The target was a bacterial phosphoribosyltransferase domain-containing protein.

Target sequence: MRLHRDHGERTFRNRDDAGRELAGLLTRGHPELVRNPDVVVLGLARGGVPVAAQIATALRAPLDAFVIRKLGVPQREELAFGAVASGGDPMISDRTVRDFGVTADEVDAVIARERAELLRRESVYRRGRPPTPVDDRIVILVDDGLATGSSMRAAVDSICRRLPQQIIVAVGTGPPATEIAGADEIVCATVPPDFWAVGQSYRDFTQVTDTEVQNLLATE

Starting binder sequence: GLTPKEKLLKVLAGFKDALEKGWDLAEVPEVFLVKMDGVEPNEEVEKLKKQIRDKLREKSQKYDTVEEKRQAMYEFAKELLKENS

Folding the sequences together gives this model.
């Protein structure tokens, strides 16, 4: 069963604002998650981490980043043919590969490059801290929004292999009728009827920096 | 209701408007393709979908910068809407 916000569209001031809205939805709709030692909150780096931080604070749950890399069409890298996440197989859009003429050798080269960058980013964010275990946990996977959902599908696939108790996807914005195989629930704070881009739902959508992620993950 | 062709043209108009607003070029064309695939098929609509896919691929391959690609896709969408008005 999936939670669905009202039929109107809203614009958040920034990612913190969306995170506070999601935290409210989760605490009211799922009071059993508050102070639950089984819960972990994972923000898809980088934009998902500030959103996830608000949720983790409200639930009094640990926060971690989850690294995912889009697989960009060569020479047109703003167009993605897939994604890869830590510990998961690449998710490839066969249609996009065909539509943009990406060769098998190019696919392999992009995967190799993006996997190397994924490992580098994990090292930067963790600063020697171990990753948060997810086996037998209630995992809340968080992003600032879902465009087509490819990044979140890769994240869910990767986490599913670690045998969590439950996977809840929480995002600030996304299109109607979003489905993510392997997710037990999707919570979406706003669902614009005419969705085109995640940034349309945010007044301030500046890029989240590596330093901001590191600071949010710092242990007290 | 709208015919399938009218639905496709409405999606195309939305695509043009999204490009004009400067939203993320990594998302807008991908979202457009998903919306377009949701329009009920018929012979005329499938021919238009193919034309659009081919042109988006051409514009993506031809230009080097994000802004050039955005402008080329915008002009294509604007012209196609005019041709089918």
């Amino acid at each position: 069963m999936r939670l669905h916000r009202d039929h109107g569209e809203r614009t958040f001031r920034n990612r913190d604002d969306a995170g506070r809205e999601l935290a409210g939805l989760l605490t009211r709709g799922h009071p059993e998650l508050v102070r639950n030692p089984d819960v972990v909150v994972l923000g898809l780096a980088r934009g998902g981490v500030p959103v996830a931080a608000q949720i983790a604070t409200a639930l009094r749950a640990p926060l971690d980043a989850f690294v995912i890399r889009k697989l960009g069409v060569p020479q047109r890298e703003e167009l993605a043919f897939g994604a890869v996440a830590s510990g998961g197989d690449p998710m490839i859009s066969d249609r996009t590969v065909r539509d943009f003429g990406v060769t098998a050798d190019e696919v392999d080269a992009v995967i190799a490059r993006e996997r190397a960058e994924l490992l580098r980013r994990e090292s930067v964010y963790r600063r020697g801290r171990p990753p948060t275990p997810v086996d037998d946990r209630i995992v809340i996977l968080v992003d600032d929004g879902l465009a087509t959902g490819s990044s979140m599908r890769a994240a869910v696939d990767s986490i599913c292999r670690r045998l969590p108790q439950q996977i809840i996807v929480a995002v600030g914005t996304g299109p109607p009728a979003t489905e993510i195989a392997g997710a037990d629930e999707i919570v979406c704070a706003t669902v614009p009827p005419d969705f085109w881009a995640v940034g349309q739902s945010y007044r301030d959508f500046t890029q989240v920096t590596d330093t901001e992620v590191q600071n949010l993950l710092a242990t007290e | 209701g709208l015919t399938p062709k009218e639905k496709l043209l409405k999606v195309l108009a939305g695509f043009k408007d999204a490009l004009e607003k400067g939203w993320d070029l990594a998302e807008v064309p991908e979202v457009f393709l998903v919306k377009m695939d949701g329009v009920e098929p018929n012979e005329e609509v499938e021919k238009l979908k193919k034309q659009i896919r081919d042109k988006l691929r051409e514009k993506s391959q031809k230009y080097d910068t994000v802004e050039e690609k955005r402008q080329a896709m915008y002009e294509f969408a604007k012209e196609l809407l005019k041709e089918n008005s």

All structures and binding effects here were computed, not measured.

The first variant was p.Ala18Val + p.Leu56Glu. In the binder's first helix, Ala18 lay against target Trp196, while Leu56, in the third, had no lasting target contact. The pair was flagged as probably far looser than the starting design, which remained the baseline. Val18 still touched Trp196, but Glu56 sat near target Glu78. Charge repulsion or crowding by the branched valine could have been responsible.

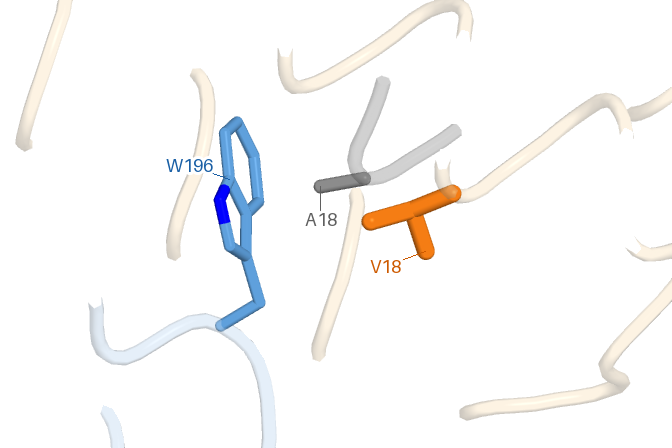
The p.Ala18Val edit beside target Trp196, with the old side chain gray, the new one orange and target residues blue. Here and below, any dashes link polar atoms that lie close in one sampled model; the description keeps to bonds found in a majority of the models.

In p.Gln61Glu, the edited third-helix residue had only grazed target Arg76. This could be thought of as neutral for predicted binding, and it was not kept. Glu61 formed a salt bridge with Arg76, but binder Arg57 also came near that arginine, and their like charges may have offset the gain.

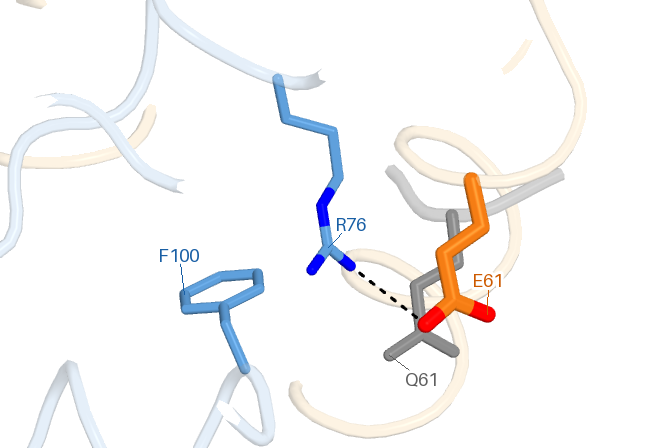
The p.Gln61Glu edit with target Arg76 and Phe100.

Next came p.Phe15Tyr + p.Val66Ile. The binder's Phe15 rested against target Trp196, and its fourth-helix Val66 made no regular target contact. Taken together, the edits appeared to disfavor predicted binding strongly and were dropped. Tyr15 still met Trp196, Ile66 stayed clear of the target, and binder Glu27 lost touch with target Ala197. These small shifts did not explain so large a fall.

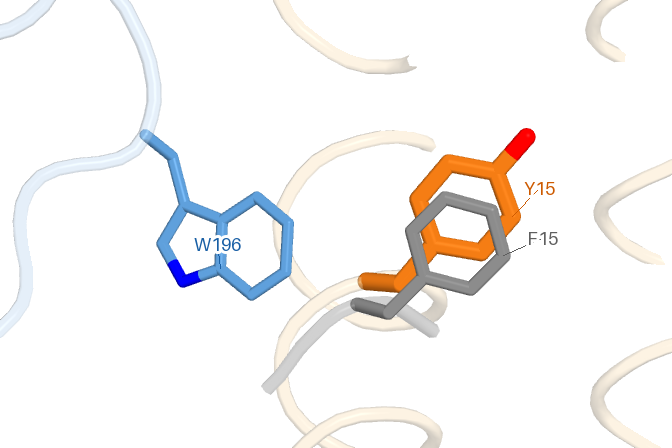
The p.Phe15Tyr edit with target Trp196.

The variant p.Pro29Ile + p.Asp37Gln altered the binder's second helix, where Pro29 touched target Leu79 and Asp37 made a salt bridge with target Arg95. Predicted affinity rose, and this variant became the baseline. Ile29 reached both Glu78 and Leu79, while Gln37 hydrogen-bonded to Arg95. Binder Glu30 gained a salt bridge to target Lys70 and a hydrogen bond to Ser150, and binder Val34 met target Thr148. Replacing proline may have settled the helix against the target, though neither edit was tested alone.

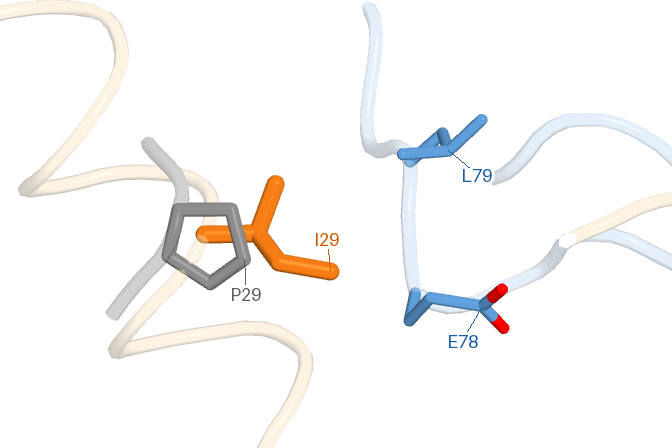
The p.Pro29Ile edit with target Glu78 and Leu79.

The same helix carried p.Glu30Thr + p.Leu33Tyr. Binder Glu30 had bonded with target Lys70, Thr148 and Ser150, and Leu33 had leaned on target Phe100. Introduced into this binder, the pair was a predicted setback and was discarded. Thr30 merely touched Thr148, and Tyr33 met Leu79 instead of Phe100. Short, uncharged threonine could not replace the glutamate's salt bridge, a plausible part of the cost.

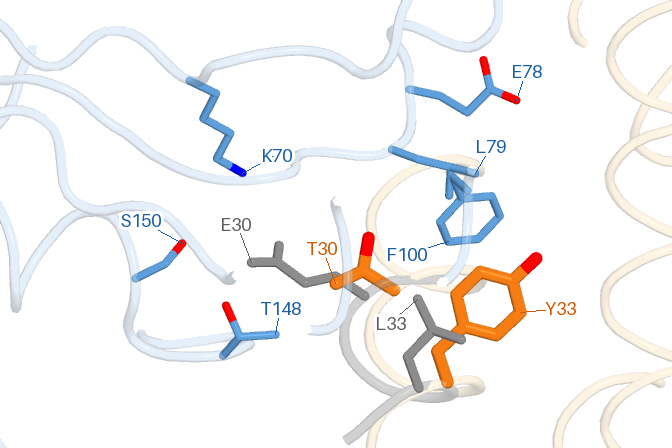
The p.Glu30Thr + p.Leu33Tyr edits with target Lys70, Glu78, Leu79, Phe100, Thr148 and Ser150.

With p.Ala26His + p.Ser60Val, the binder gave up an alanine touching target Glu78 and a serine that hydrogen-bonded to Glu78 while contacting Arg76 and Leu79. The variant lost predicted affinity and was set aside. His26 made hydrogen bonds to target Lys70 and the Glu78 backbone, but Val60 retained only Arg76, and binder Glu30 parted from Thr148. The new bonds may not have repaid the loss of the serine's hydroxyl.

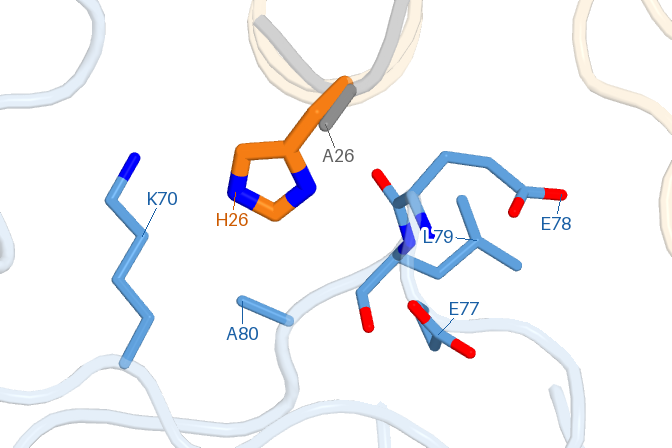
The p.Ala26His edit with target Lys70, Glu78 and Leu79.

In p.Val28Ile + p.Met73Arg, binder Val28 had adjoined target Trp196, and binder Met73 had just brushed Glu78. The pair was flagged as probably much looser than the baseline and went no further. Ile28 stayed against Trp196 and Arg73 formed a salt bridge with Glu78, yet binder Ile29 lost Glu78 and Glu30 lost Thr148. Either larger side chain might have nudged the second helix out of place.

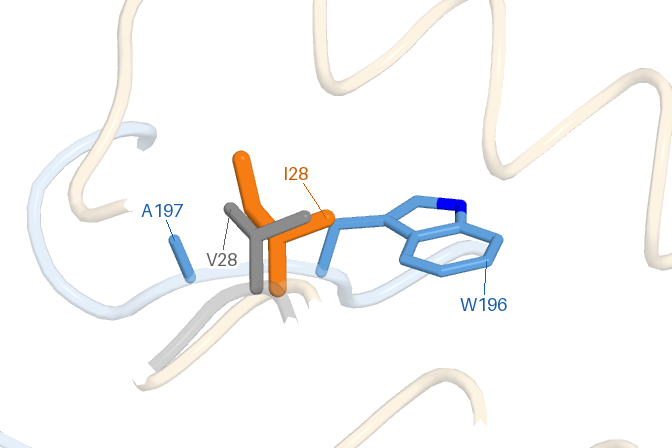
The p.Val28Ile edit with target Trp196 and Ala197.

The edits p.Phe32Lys + p.Lys69Asn replaced the binder's aromatic contact with target Trp196 and its fourth-helix salt bridge to Glu78. They amounted to a major predicted downgrade and were rejected. The complex could not be modelled reliably, so new contacts were unknown. Placing a charge in the hydrophobic patch and removing one beside Glu78 were both plausible causes.

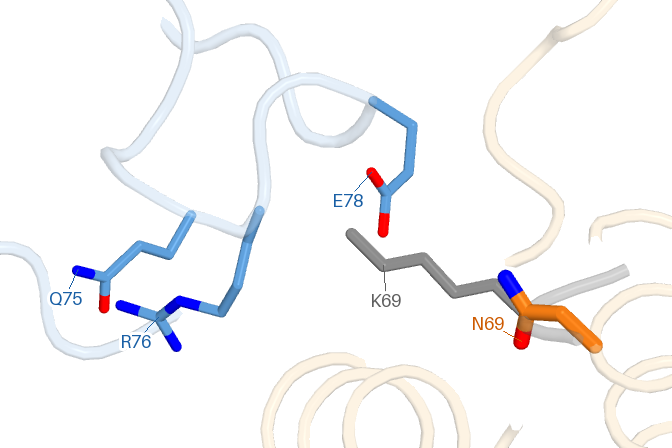
The p.Lys69Asn edit, with the variant laid onto the earlier design's pose, near target Gln75, Arg76 and Glu78.

The edit p.Trp23Tyr changed a binder loop residue that lay across target Trp196, Ala197 and Gln200. On its own, it appeared binding-neutral in the prediction, so the baseline stood. Tyr23 reached the same residues, suggesting that a smaller aromatic ring could cover this surface adequately.

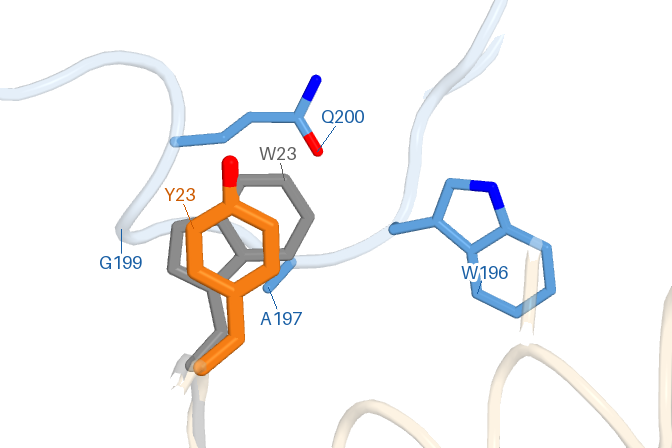
The p.Trp23Tyr edit with target Trp196, Ala197 and Gln200.

In p.Ile29Ala + p.Gln61Arg, binder Ile29 had nestled against target Glu78 and Leu79, and Gln61 against Arg76. Computed affinity fell relative to the baseline, and neither edit was retained. Ala29 hardly reached Leu79, Arg61 hydrogen-bonded to target Gln75, and binder Glu30 lost its hydrogen bonds. Reduced hydrophobic bulk at position 29 may have outweighed the new polar contact.

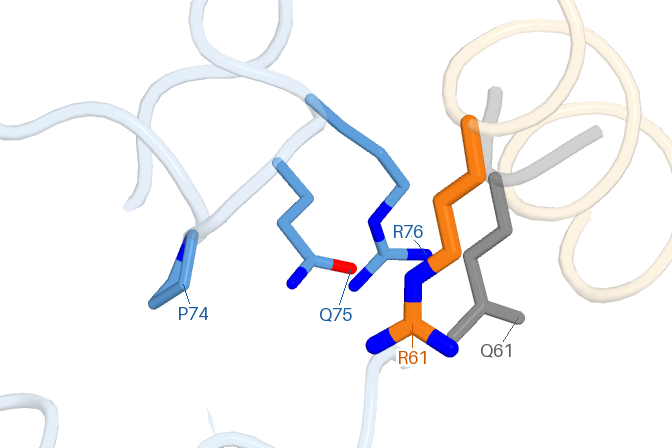
The p.Gln61Arg edit with target Pro74, Gln75 and Arg76.

The binder's Val28, beside target Trp196, was changed again in p.Val28Tyr. This was a severe setback for predicted binding and was not adopted. No dependable binding arrangement emerged. Together with the earlier isoleucine variant, this suggested little room for anything larger than valine.

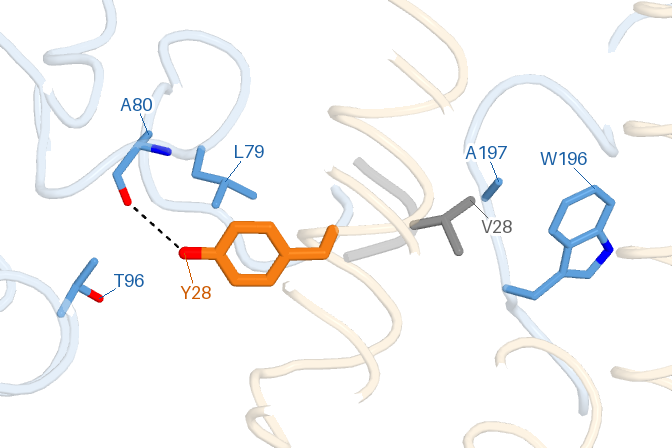
The p.Val28Tyr edit with target Leu79, Thr96, Trp196 and Ala197.

For p.Ala26Lys + p.Gln37Glu, the outgoing binder residues were an alanine against target Glu78 and a glutamine hydrogen-bonded to Arg95. The variant kept about the same predicted affinity, leaving the baseline unchanged. Lys26 touched Glu78 without a salt bridge, while Glu37 formed one with Arg95. Binder Glu30 lost its hydrogen bonds to Thr148 and Ser150, so gains and losses may have cancelled.

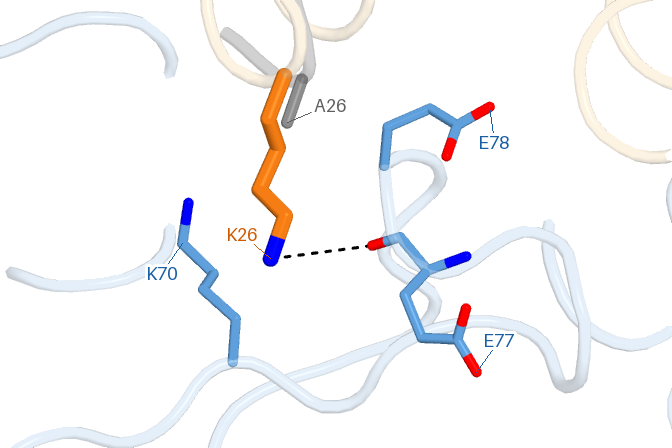
The p.Ala26Lys edit with target Lys70, Glu77 and Glu78.

The edit p.Arg57Phe replaced a third-helix binder arginine that touched target Phe100, hydrogen-bonded to the Asp99 backbone and pressed against the similarly charged Arg76. It was flagged as probably tighter than the baseline and was carried forward. Phe57 kept contact with Arg76 and Phe100 but gave up the hydrogen bond. It likely helped by removing repulsion while offering a nonpolar surface to both neighbors.

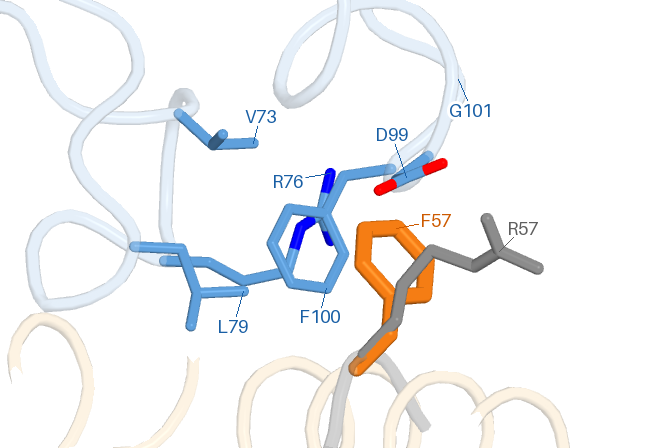
The p.Arg57Phe edit with target Arg76, Asp99 and Phe100.

With p.Glu30Val, the binder exchanged the residue linking it to target Lys70, Thr148 and Ser150. This could be thought of as a steep predicted downgrade, and it was dropped. Val30 only skimmed Glu78 and Thr148, the binder shifted, and its Ala26 and Ile29 lost their target contacts. Consistent with the threonine variant, the glutamate seemed to anchor the second helix.

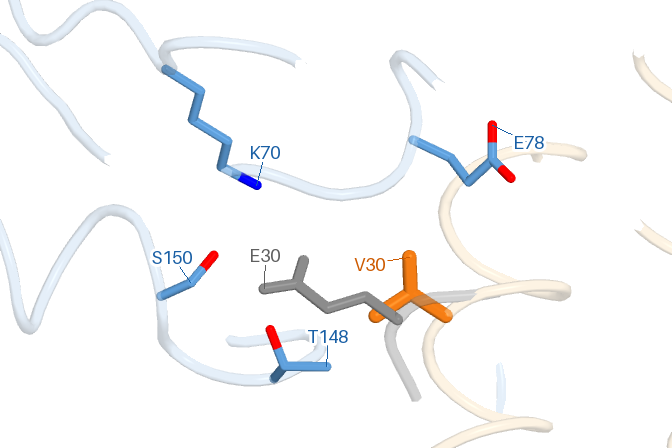
The p.Glu30Val edit with target Lys70, Glu78, Thr148 and Ser150.

In p.Glu27Asn + p.Phe57Leu, binder Glu27 had touched target Ala147, Ala197 and Val198, hydrogen-bonding to the Val198 backbone, while Phe57 had met Arg76 and Phe100. Together, the edits appeared neutral for modelled binding and were not kept. Asn27 preserved the hydrogen bond and the Ala197 contact, and Leu57 kept both partners. Apparently position 27 did not require a charge, nor position 57 a ring.

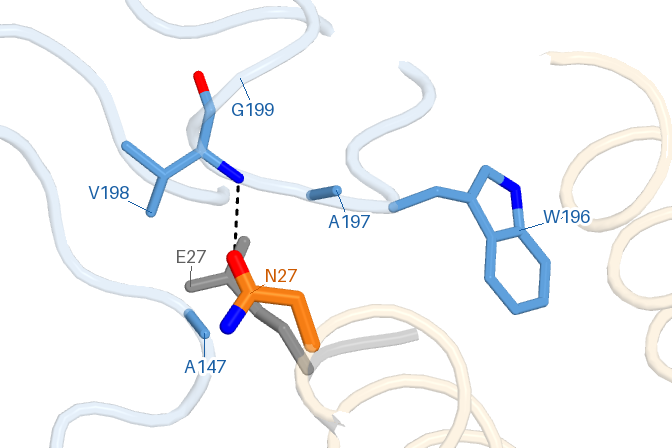
The p.Glu27Asn edit with target Ala147, Ala197 and Val198.

The edit p.Ser60Arg removed the binder serine that sat against target Arg76 and Leu79 and hydrogen-bonded to Glu78. Predicted affinity fell, and the baseline was retained. Arg60 made a salt bridge with Glu78 but left the other partners, and binder Ile29 lost Glu78 and Leu79. As with valine, a larger residue may have fitted this loop less well than serine.

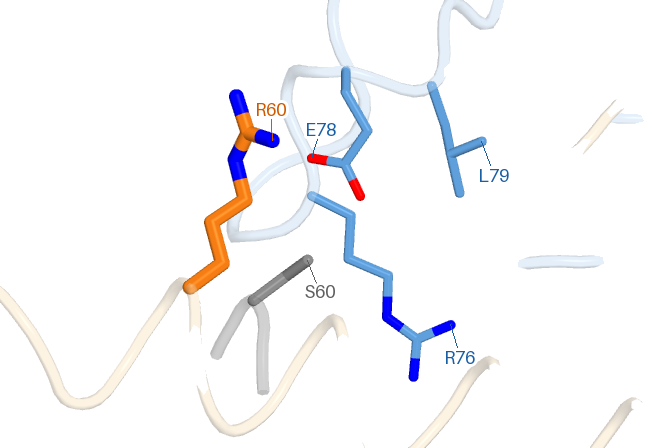
The p.Ser60Arg edit with target Arg76, Glu78 and Leu79.

In p.Trp23Asn, the binder's loop gave up the tryptophan spanning target Trp196, Ala197 and Gln200. The edit was a setback for predicted binding and was discarded. Asn23 touched only Ala197, although binder Val28 gained contact with Trp196. Since tyrosine had been tolerated, the likely deficit was a broad aromatic face.

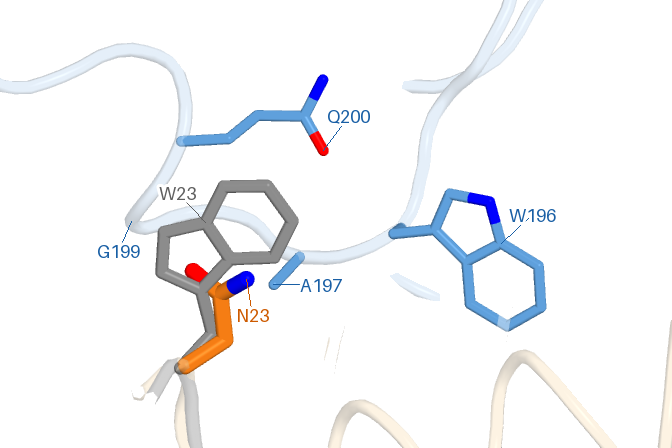
The p.Trp23Asn edit with target Trp196, Ala197 and Gln200.

The best design overall carried p.Pro29Ile + p.Asp37Gln + p.Arg57Phe. It was predicted to bind far better than the starting design, with a confidently modelled interface.

Final binder sequence: GLTPKEKLLKVLAGFKDALEKGWDLAEVIEVFLVKMQGVEPNEEVEKLKKQIRDKLFEKSQKYDTVEEKRQAMYEFAKELLKENS

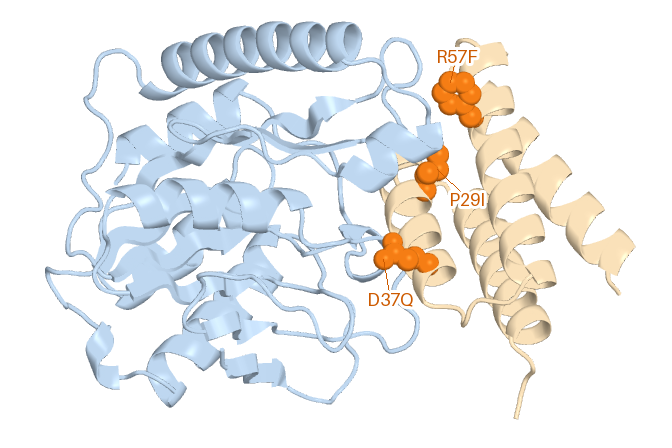
The final complex, with the target pale blue, the binder pale orange and side chains differing from the start as orange spheres.

The predictions favored a hydrophobic cradle for target Trp196, built from binder Phe15, Ala18, Val31, Phe32 and an aromatic residue at position 23, with a small valine at 28. Binder Lys35 bordered it with a salt bridge to target Asp194, and either glutamate or asparagine at 27 bonded to the target's Val198 backbone. They also favored binder Glu30 facing target Lys70, Thr148 and Ser150, and an uncharged, hydrophobic residue at 57 against target Arg76 and Phe100. Around target Glu78 and Leu79, the best design used Ile29, a small hydrogen-bonding Ser60 and a positive Lys69, while position 37 seemed to accept glutamine or glutamate opposite target Arg95.

The predictions argued against losing Glu30, enlarging positions 28 or 60, putting a small polar residue at 23, or placing like charges together. A new salt bridge was not enough by itself, especially when the surrounding contacts loosened.